Replacements in a minibinder against a rhodanese domain-containing protein

The starting design is a 94-residue minibinder that lies against a mostly helical patch of its target, a rhodanese domain-containing protein from Coriobacteriia.

Target sequence: MKLDTAEVQEIIANDPHMLLVDVRGKEDFDAGHIPGAGCMPAEEMLDCLYDEALGERGLDAIANMRGMELSDDASVILLYSGHGERSAQVLQHMEAIGYVNVYDAGALDEWPYDVVTTAEEQAVAAALAASDVVAHGGGCGCGHDHD

Starting binder sequence: PNLDERVPLTARIKYKMVEHVRKAIEEEKDDEEFVELMKEVEEILKREAKSASITAGDILYIYDIAEYLAEKHPENEHVQKIYRVMESLVKIPQ

Backbone model:
Amino acid sequence: MKLDTAEVQEIIANDPHMLLVDVRGKEDFDAGHIPGAGCMPAEEMLDCLYDEALGERGLDAIANMRGMELSDDASVILLYSGHGERSAQVLQHMEAIGYVNVYDAGALDEWPYDVVTTAEEQAVAAALAASDVVAHGGGCGCGHDHD
Amino acid sequence: PNLDERVPLTARIKYKMVEHVRKAIEEEKDDEEFVELMKEVEEILKREAKSASITAGDILYIYDIAEYLAEKHPENEHVQKIYRVMESLVKIPQ
Repeated sequence: MKLDTAEVQEIIANDPHMLLVDVRGKEDFDAGHIPGAGCMPAEEMLDCLYDEALGERGLDAIANMRGMELSDDASVILLYSGHGERSAQVLQHMEAIGYVNVYDAGALDEWPYDVVTTAEEQAVAAALAASDVVAHGGGCGCGHDHD
Repeated sequence: PNLDERVPLTARIKYKMVEHVRKAIEEEKDDEEFVELMKEVEEILKREAKSASITAGDILYIYDIAEYLAEKHPENEHVQKIYRVMESLVKIPQ
């Protein structure tokens, strides 16, 4: 089932257990993606989905290695791609295999909200971690780094 | 149904399926019908092995063979794995 962009944004904002997956290539992902998305290229997802049927490591094992916690604890899985075609194809395969709580989040082309680069996202995470260290360190609150 | 419609299926998975087909044949080498039908499956998978897709017609054909052979050979784990893949692929809308 495909969700509209407002439904997707509401899930992102309000569901701490949702999993958002960008099925584009890593270079496209790093150049701009929906904040909080994980990257798993469509071809790799398809390989993992059918590897499990063939007795090899499946999608949940690979997603967990990437820190995406795909298994039982994900309340909903949202897939998107650049133009929406690859994510719709991956969704069809997941539904055919028997995955539930998986939805098509559509195309990045149609996304009207924030988009971040991986570098920007990492910089914000680093700044928040540094602020937390300063707040807990006592004294003047300046980070006393190693140089 | 459009039997020429192509469904995404990676070359890597098709090569792995060919390996399972070959192992299934080895286990049932004295069953002439099994060997003949699985060699047809092998030929289709190899023909398409360099593409990132497979036709809906080939899905249906391989599904019918795999369903038939998997039912008759419940202990052949390789044909069971082929059938499990085809059971999923046949459900994809065309």

All structures here, and all gains, losses and ties in binding, are computational estimates rather than measurements. The binder's first and fourth helices meet around the target's Tyr50 and Leu54. Binder Arg12 and Lys16 pair with target Asp47, Asp51 and Glu56, while the binder's tail reaches target Gln92, His93 and Ala96. Each variant makes replacements in the baseline, the best binder so far.

Variant 1. Binder Lys14 and Val18, in helix 1, make no steady target contact. Do K14M and V18I reduce affinity? Result: No, predicted affinity increases, and this becomes the baseline. Neither new residue makes steady contact, and binder Ile13 loses its packing on target Leu54. The contacts do not explain the gain.

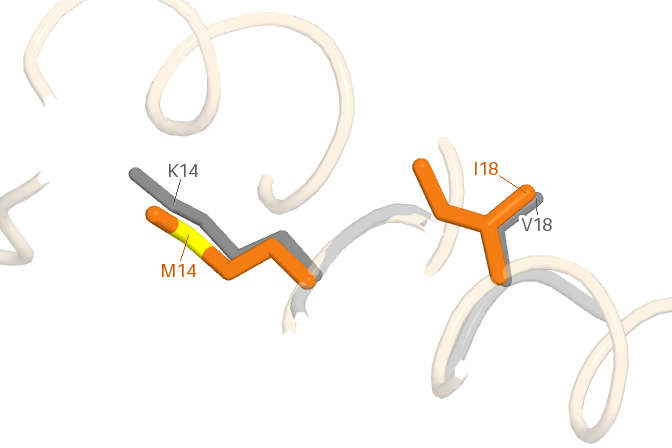
K14M and V18I, with no target residue close enough to draw; close-ups show old side chains in gray, new ones in orange and target residues in blue. The close-ups each come from a single predicted structure, whose polar contacts are dashed; the text follows the consensus of the predictions, so the two can differ.

Variant 2. Binder Leu9, in a loop, packs on target Tyr50, and Lys91, in helix 4, on target Ala96. Do L9T and K91E strengthen or weaken binding? Result: They are predicted to weaken it greatly. No reliable bound arrangement emerges. Threonine may offer the aromatic ring too little hydrocarbon, though the charge reversal could also matter.

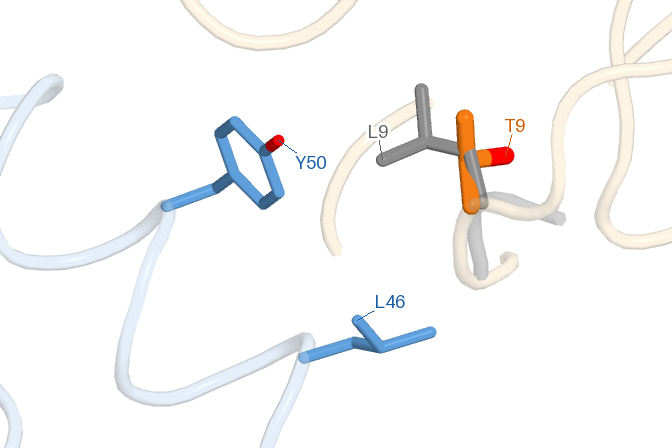
L9T overlaid on the baseline pose, with target Leu46 and Tyr50.

Variant 3. Binder Arg12 forms salt bridges with target Asp47 and Asp51, while Lys81, in helix 4, packs on target Leu54 and hydrogen-bonds to its backbone. Do R12W and K81R damage binding? Result: They do; predicted binding suffers badly. The binder's placement becomes uncertain. Tryptophan cannot form salt bridges, a plausible cause, and arginine may fit differently from lysine despite sharing its charge.

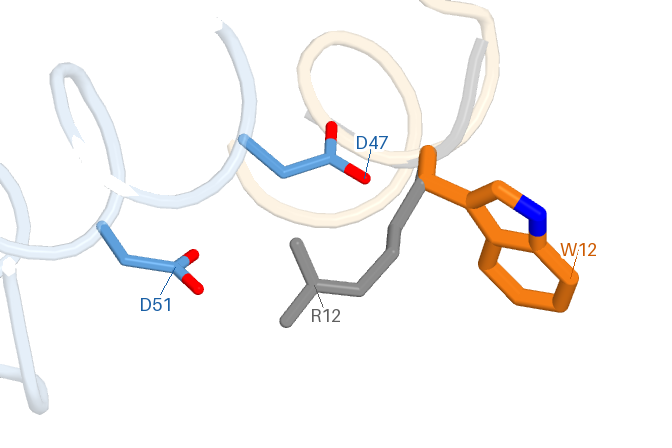
R12W overlaid on the baseline pose, with target Asp47 and Asp51.

Variant 4. Binder Val7, in a strand, grazes target His93, and Leu9 rests on target Tyr50. Does the V7A, L9E variant retain, exceed or fall short of the baseline's binding? Result: It is predicted to fall far short. The model finds no convincing complex. Glutamate may be poorly suited to covering a ring near the target's acidic residues.

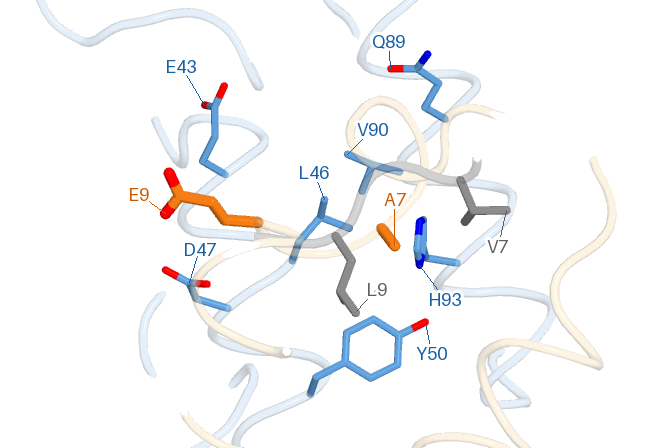
V7A and L9E overlaid on the baseline pose, with target residues including Asp47, Tyr50 and His93.

Variant 5. Binder Ile13 packs on target Asp47, Tyr50 and Asp51, and Ile92, in the tail, on target Gln92, His93 and Ala96. Are I13K and I92L deleterious? Result: Yes, severely so in the prediction. The docking is unresolved. Although acids lie nearby, position 13 may need compact nonpolar packing more than a positive charge; leucine's different branching could also contribute.

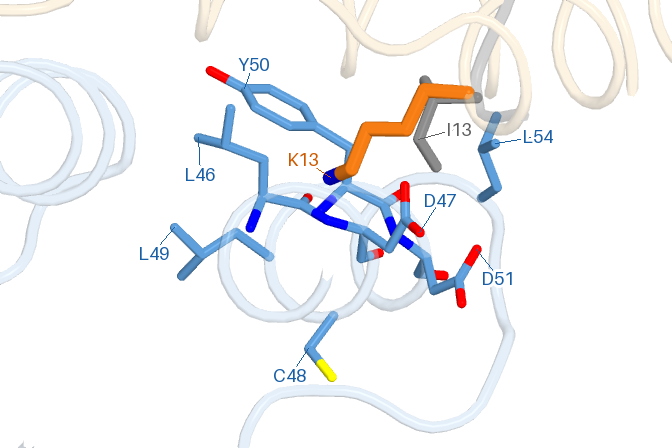
I13K overlaid on the baseline pose, with target residues including Asp47, Tyr50 and Asp51.

Variant 6. Binder Thr10, in a loop, touches target Glu43 and hydrogen-bonds to Asp47; Lys91 and Ile92 both contact target Ala96. Do T10S, K91V and I92P reduce affinity? Result: Yes, predicted affinity drops sharply. No dependable pose remains. Serine keeps the hydroxyl but loses a methyl, while valine and proline may distort the end of helix 4.

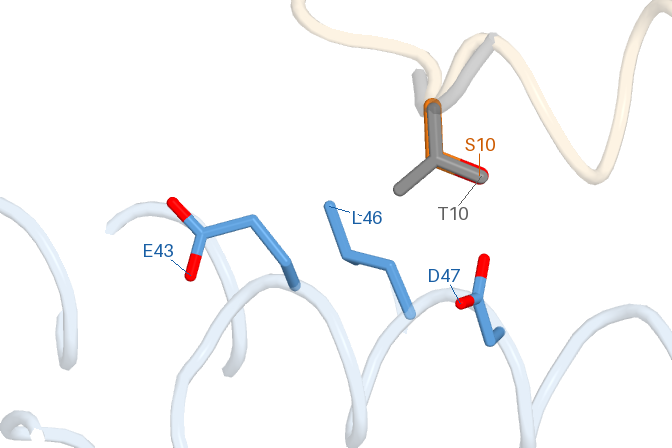
T10S overlaid on the baseline pose, with target Glu43, Leu46 and Asp47.

Variant 7. Binder Ile13 and Leu89 meet target Tyr50 from helices 1 and 4. Do I13D and L89E strengthen or weaken binding? Result: They are predicted to weaken it drastically. The binder has no clear placement. Two carboxylates replace nonpolar cover for the ring, and the aspartate probably repels target Asp47 and Asp51.

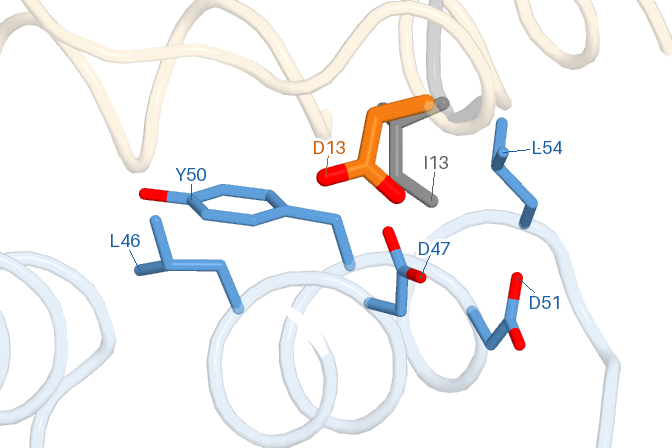
I13D overlaid on the baseline pose, with target residues including Asp47, Tyr50 and Asp51.

Variant 8. Binder Leu9 and Leu89 pack on target Tyr50, and Lys91 on target Ala96. Do L9I, L89M and K91R damage binding? Result: They do; predicted binding suffers. All three positions keep their partners, and Arg91 adds a hydrogen bond to the backbone of target Ala96, but binder Ile13 loses contact with target Asp51. Side-chain shape around the ring may matter as well as hydrophobicity.

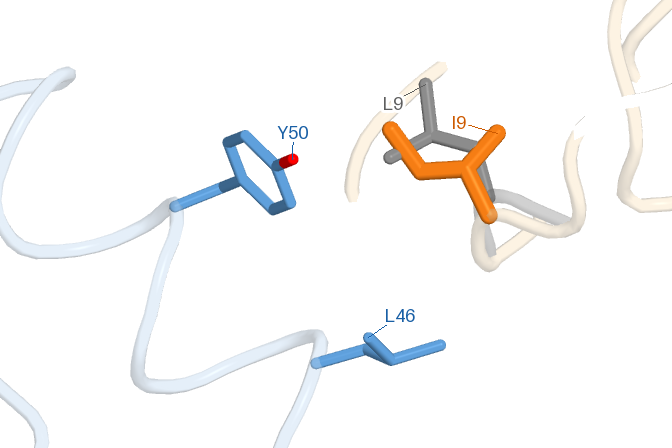
L9I with target Leu46 and Tyr50.

Variant 9. Binder Met17, Ser88 and Leu89 touch target Leu54, Ile97 and Tyr50, respectively. Does the M17Q, S88E, L89M variant retain, exceed or fall short of the baseline's binding? Result: It falls well short in the prediction. No trustworthy complex forms. L89M was compatible with a pose in variant 8, so suspicion falls on placing glutamine and glutamate against nonpolar target residues.

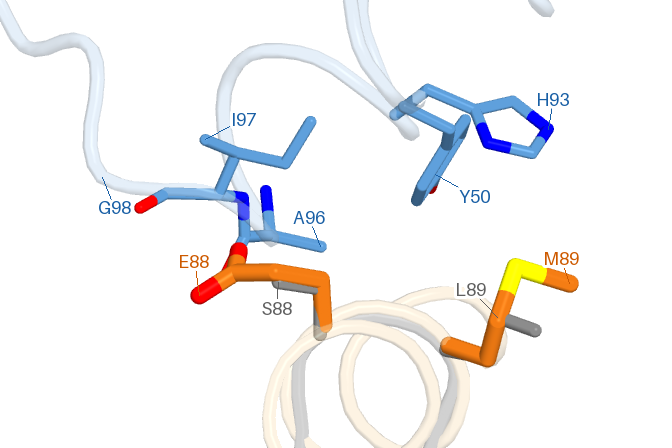
S88E and L89M overlaid on the baseline pose, with target residues including Tyr50, Ala96 and Ile97.

Variant 10. Binder Leu9 contacts target Tyr50, Arg12 pairs with target Asp47 and Asp51, and Lys91 touches target Ala96. Are L9R, R12Q and K91L deleterious? Result: Yes, they are predicted to be highly deleterious. The binding mode is undefined. Arginine at position 9 probably packs less well than leucine, and neutral glutamine cannot preserve the salt bridges.

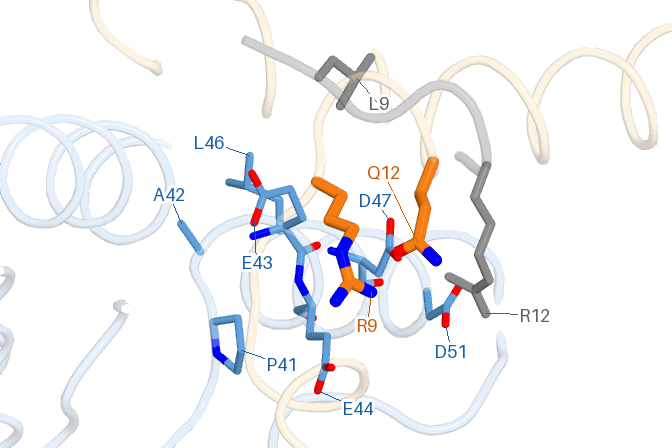
L9R and R12Q overlaid on the baseline pose, with target residues including Glu43, Asp47 and Asp51.

Variant 11. Binder Pro8 packs on target Gln89 and makes a backbone hydrogen bond to target His93; Lys81 contacts target Leu54. Do P8A and K81E reduce affinity? Result: Yes, computed affinity decreases steeply. The model cannot settle on a pose. Glutamate cannot donate lysine's hydrogen bond and adds negative charge near an acidic surface, though alanine's part remains unknown.

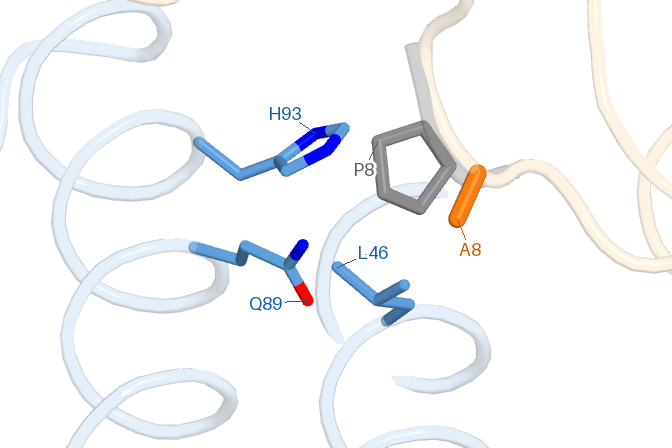
P8A overlaid on the baseline pose, with target Leu46, Gln89 and His93.

Variant 12. Binder Ile13 packs on target Asp47, Tyr50 and Asp51, Lys81 on target Leu54, and Lys91 on target Ala96. Do I13N, K81L and K91Q strengthen or weaken binding? Result: They are predicted to weaken it greatly. The interface cannot be modelled reliably. Even an uncharged polar group may be unsuitable at position 13, and two positive charges are also lost.

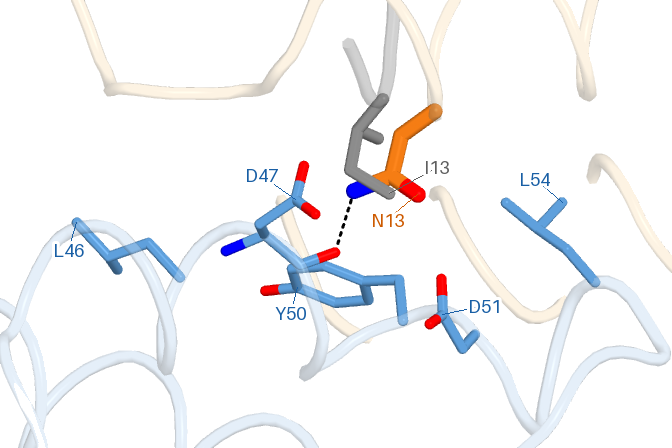
I13N with target residues including Asp47, Tyr50 and Asp51.

Variant 13. Binder Lys16 forms salt bridges with target Asp51 and Glu56, His20 brushes target Leu54, and Lys81 packs on it. Do K16V, H20Y and K81Y damage binding? Result: They do; predicted binding suffers heavily. No credible docking appears. Two tyrosines may crowd target Leu54, but their effects cannot be separated from the valine's.

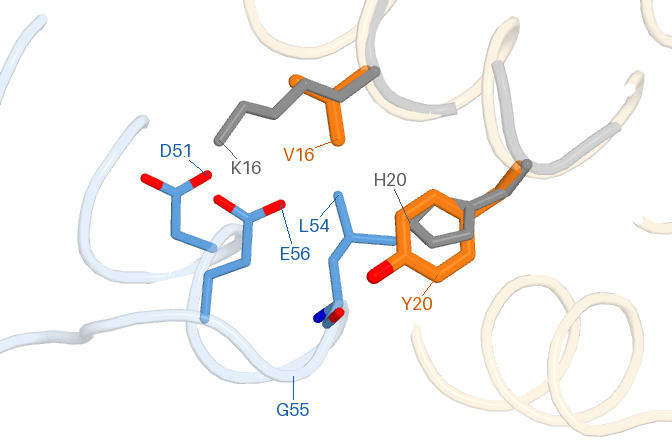
K16V and H20Y overlaid on the baseline pose, with target Asp51, Leu54, Gly55 and Glu56.

Variant 14. In binder helix 4, Arg84 hydrogen-bonds to the backbone of target Ala53, and Val85 packs on target Tyr50 and Leu54. Does the R84F, V85I variant retain, exceed or fall short of the baseline's binding? Result: It is predicted to fall far short. Phe84 packs on Ala53 without the hydrogen bond, and Ile85 adds Ala53 to its partners. Contacts with target Asp51, Gln89 and Ile97 disappear elsewhere, suggesting that the added bulk shifts the binder.

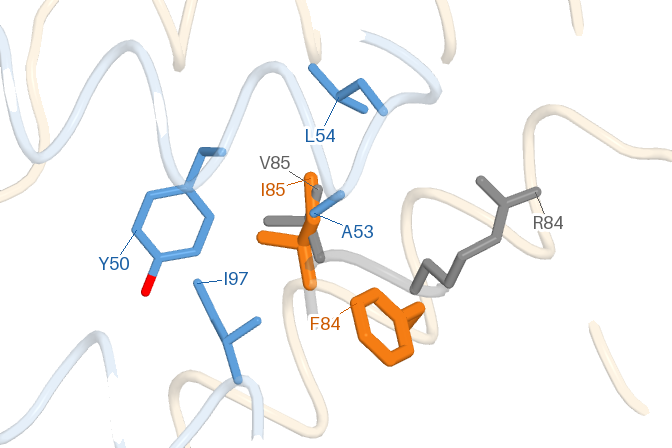
R84F and V85I with target Tyr50, Ala53, Leu54 and Ile97.

Variant 15. Binder Pro8 contacts target Gln89 and His93, Ile13 packs on target Asp47, Tyr50 and Asp51, and Lys16 pairs with target Asp51 and Glu56. Are P8V, I13V and K16V deleterious? Result: No; they are predicted to be advantageous, and become the baseline. Val8 keeps the backbone hydrogen bond to His93, Val13 packs on Asp47 and Tyr50, and Val16 on Leu54 and Glu56. Binder Thr10 trades target Glu43 for Leu46, Arg12 swaps its Asp47 salt bridge for a hydrogen bond to that residue's backbone, and His20 gains one to the backbone of target Leu54. Smaller side chains may let helix 1 seat better. K16V also appeared in variant 13, so its accompanying replacements evidently matter.

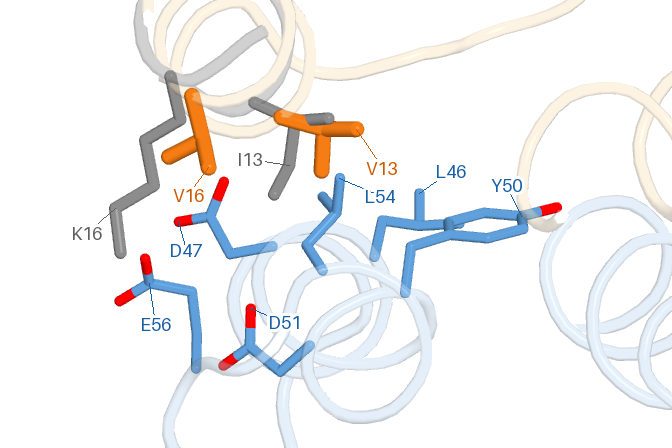
I13V and K16V with target residues including Asp47, Tyr50, Leu54 and Glu56.

The best design overall is variant 15, carrying P8V, I13V, K14M, K16V and V18I. Its interface is modelled with confidence, and its predicted binding is far better than the starting design's.

Final binder sequence: PNLDERVVLTARVMYVMIEHVRKAIEEEKDDEEFVELMKEVEEILKREAKSASITAGDILYIYDIAEYLAEKHPENEHVQKIYRVMESLVKIPQ

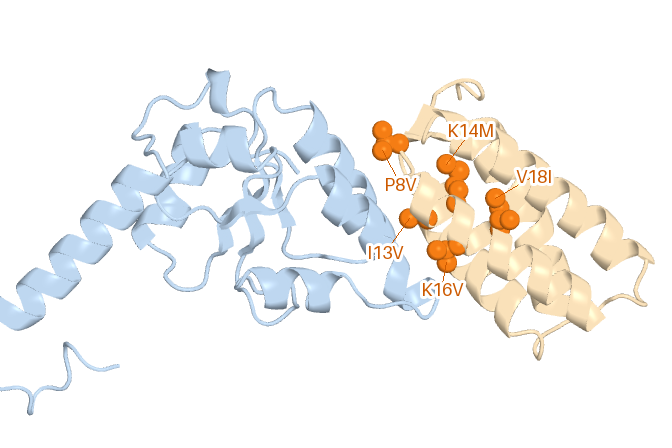
The final complex, with the target pale blue, the binder pale orange and side chains that differ from the start as orange spheres.

Because replacements always came in groups, preferences at single positions are inferences. The predictions favor nonpolar cover for target Tyr50 and Leu54: leucine at binder positions 9 and 89, valine at 13, 16 and 85, and methionine at 17. Around this core they favor binder Thr10 and Arg12 against target Asp47 and Asp51, His20 and Lys81 beside target Leu54, and Arg84 at target Ala53. Binder Ser88, Lys91 and Ile92 cover the target helix running from Gln92 to Ile97, while position 8 contributes a backbone hydrogen bond. The salt bridges from position 16 appear dispensable. The predictions argue against polar or charged replacements facing Tyr50, added acids at the interface, extra bulk at positions 84 and 85, and replacing Arg12, Lys81 or Lys91.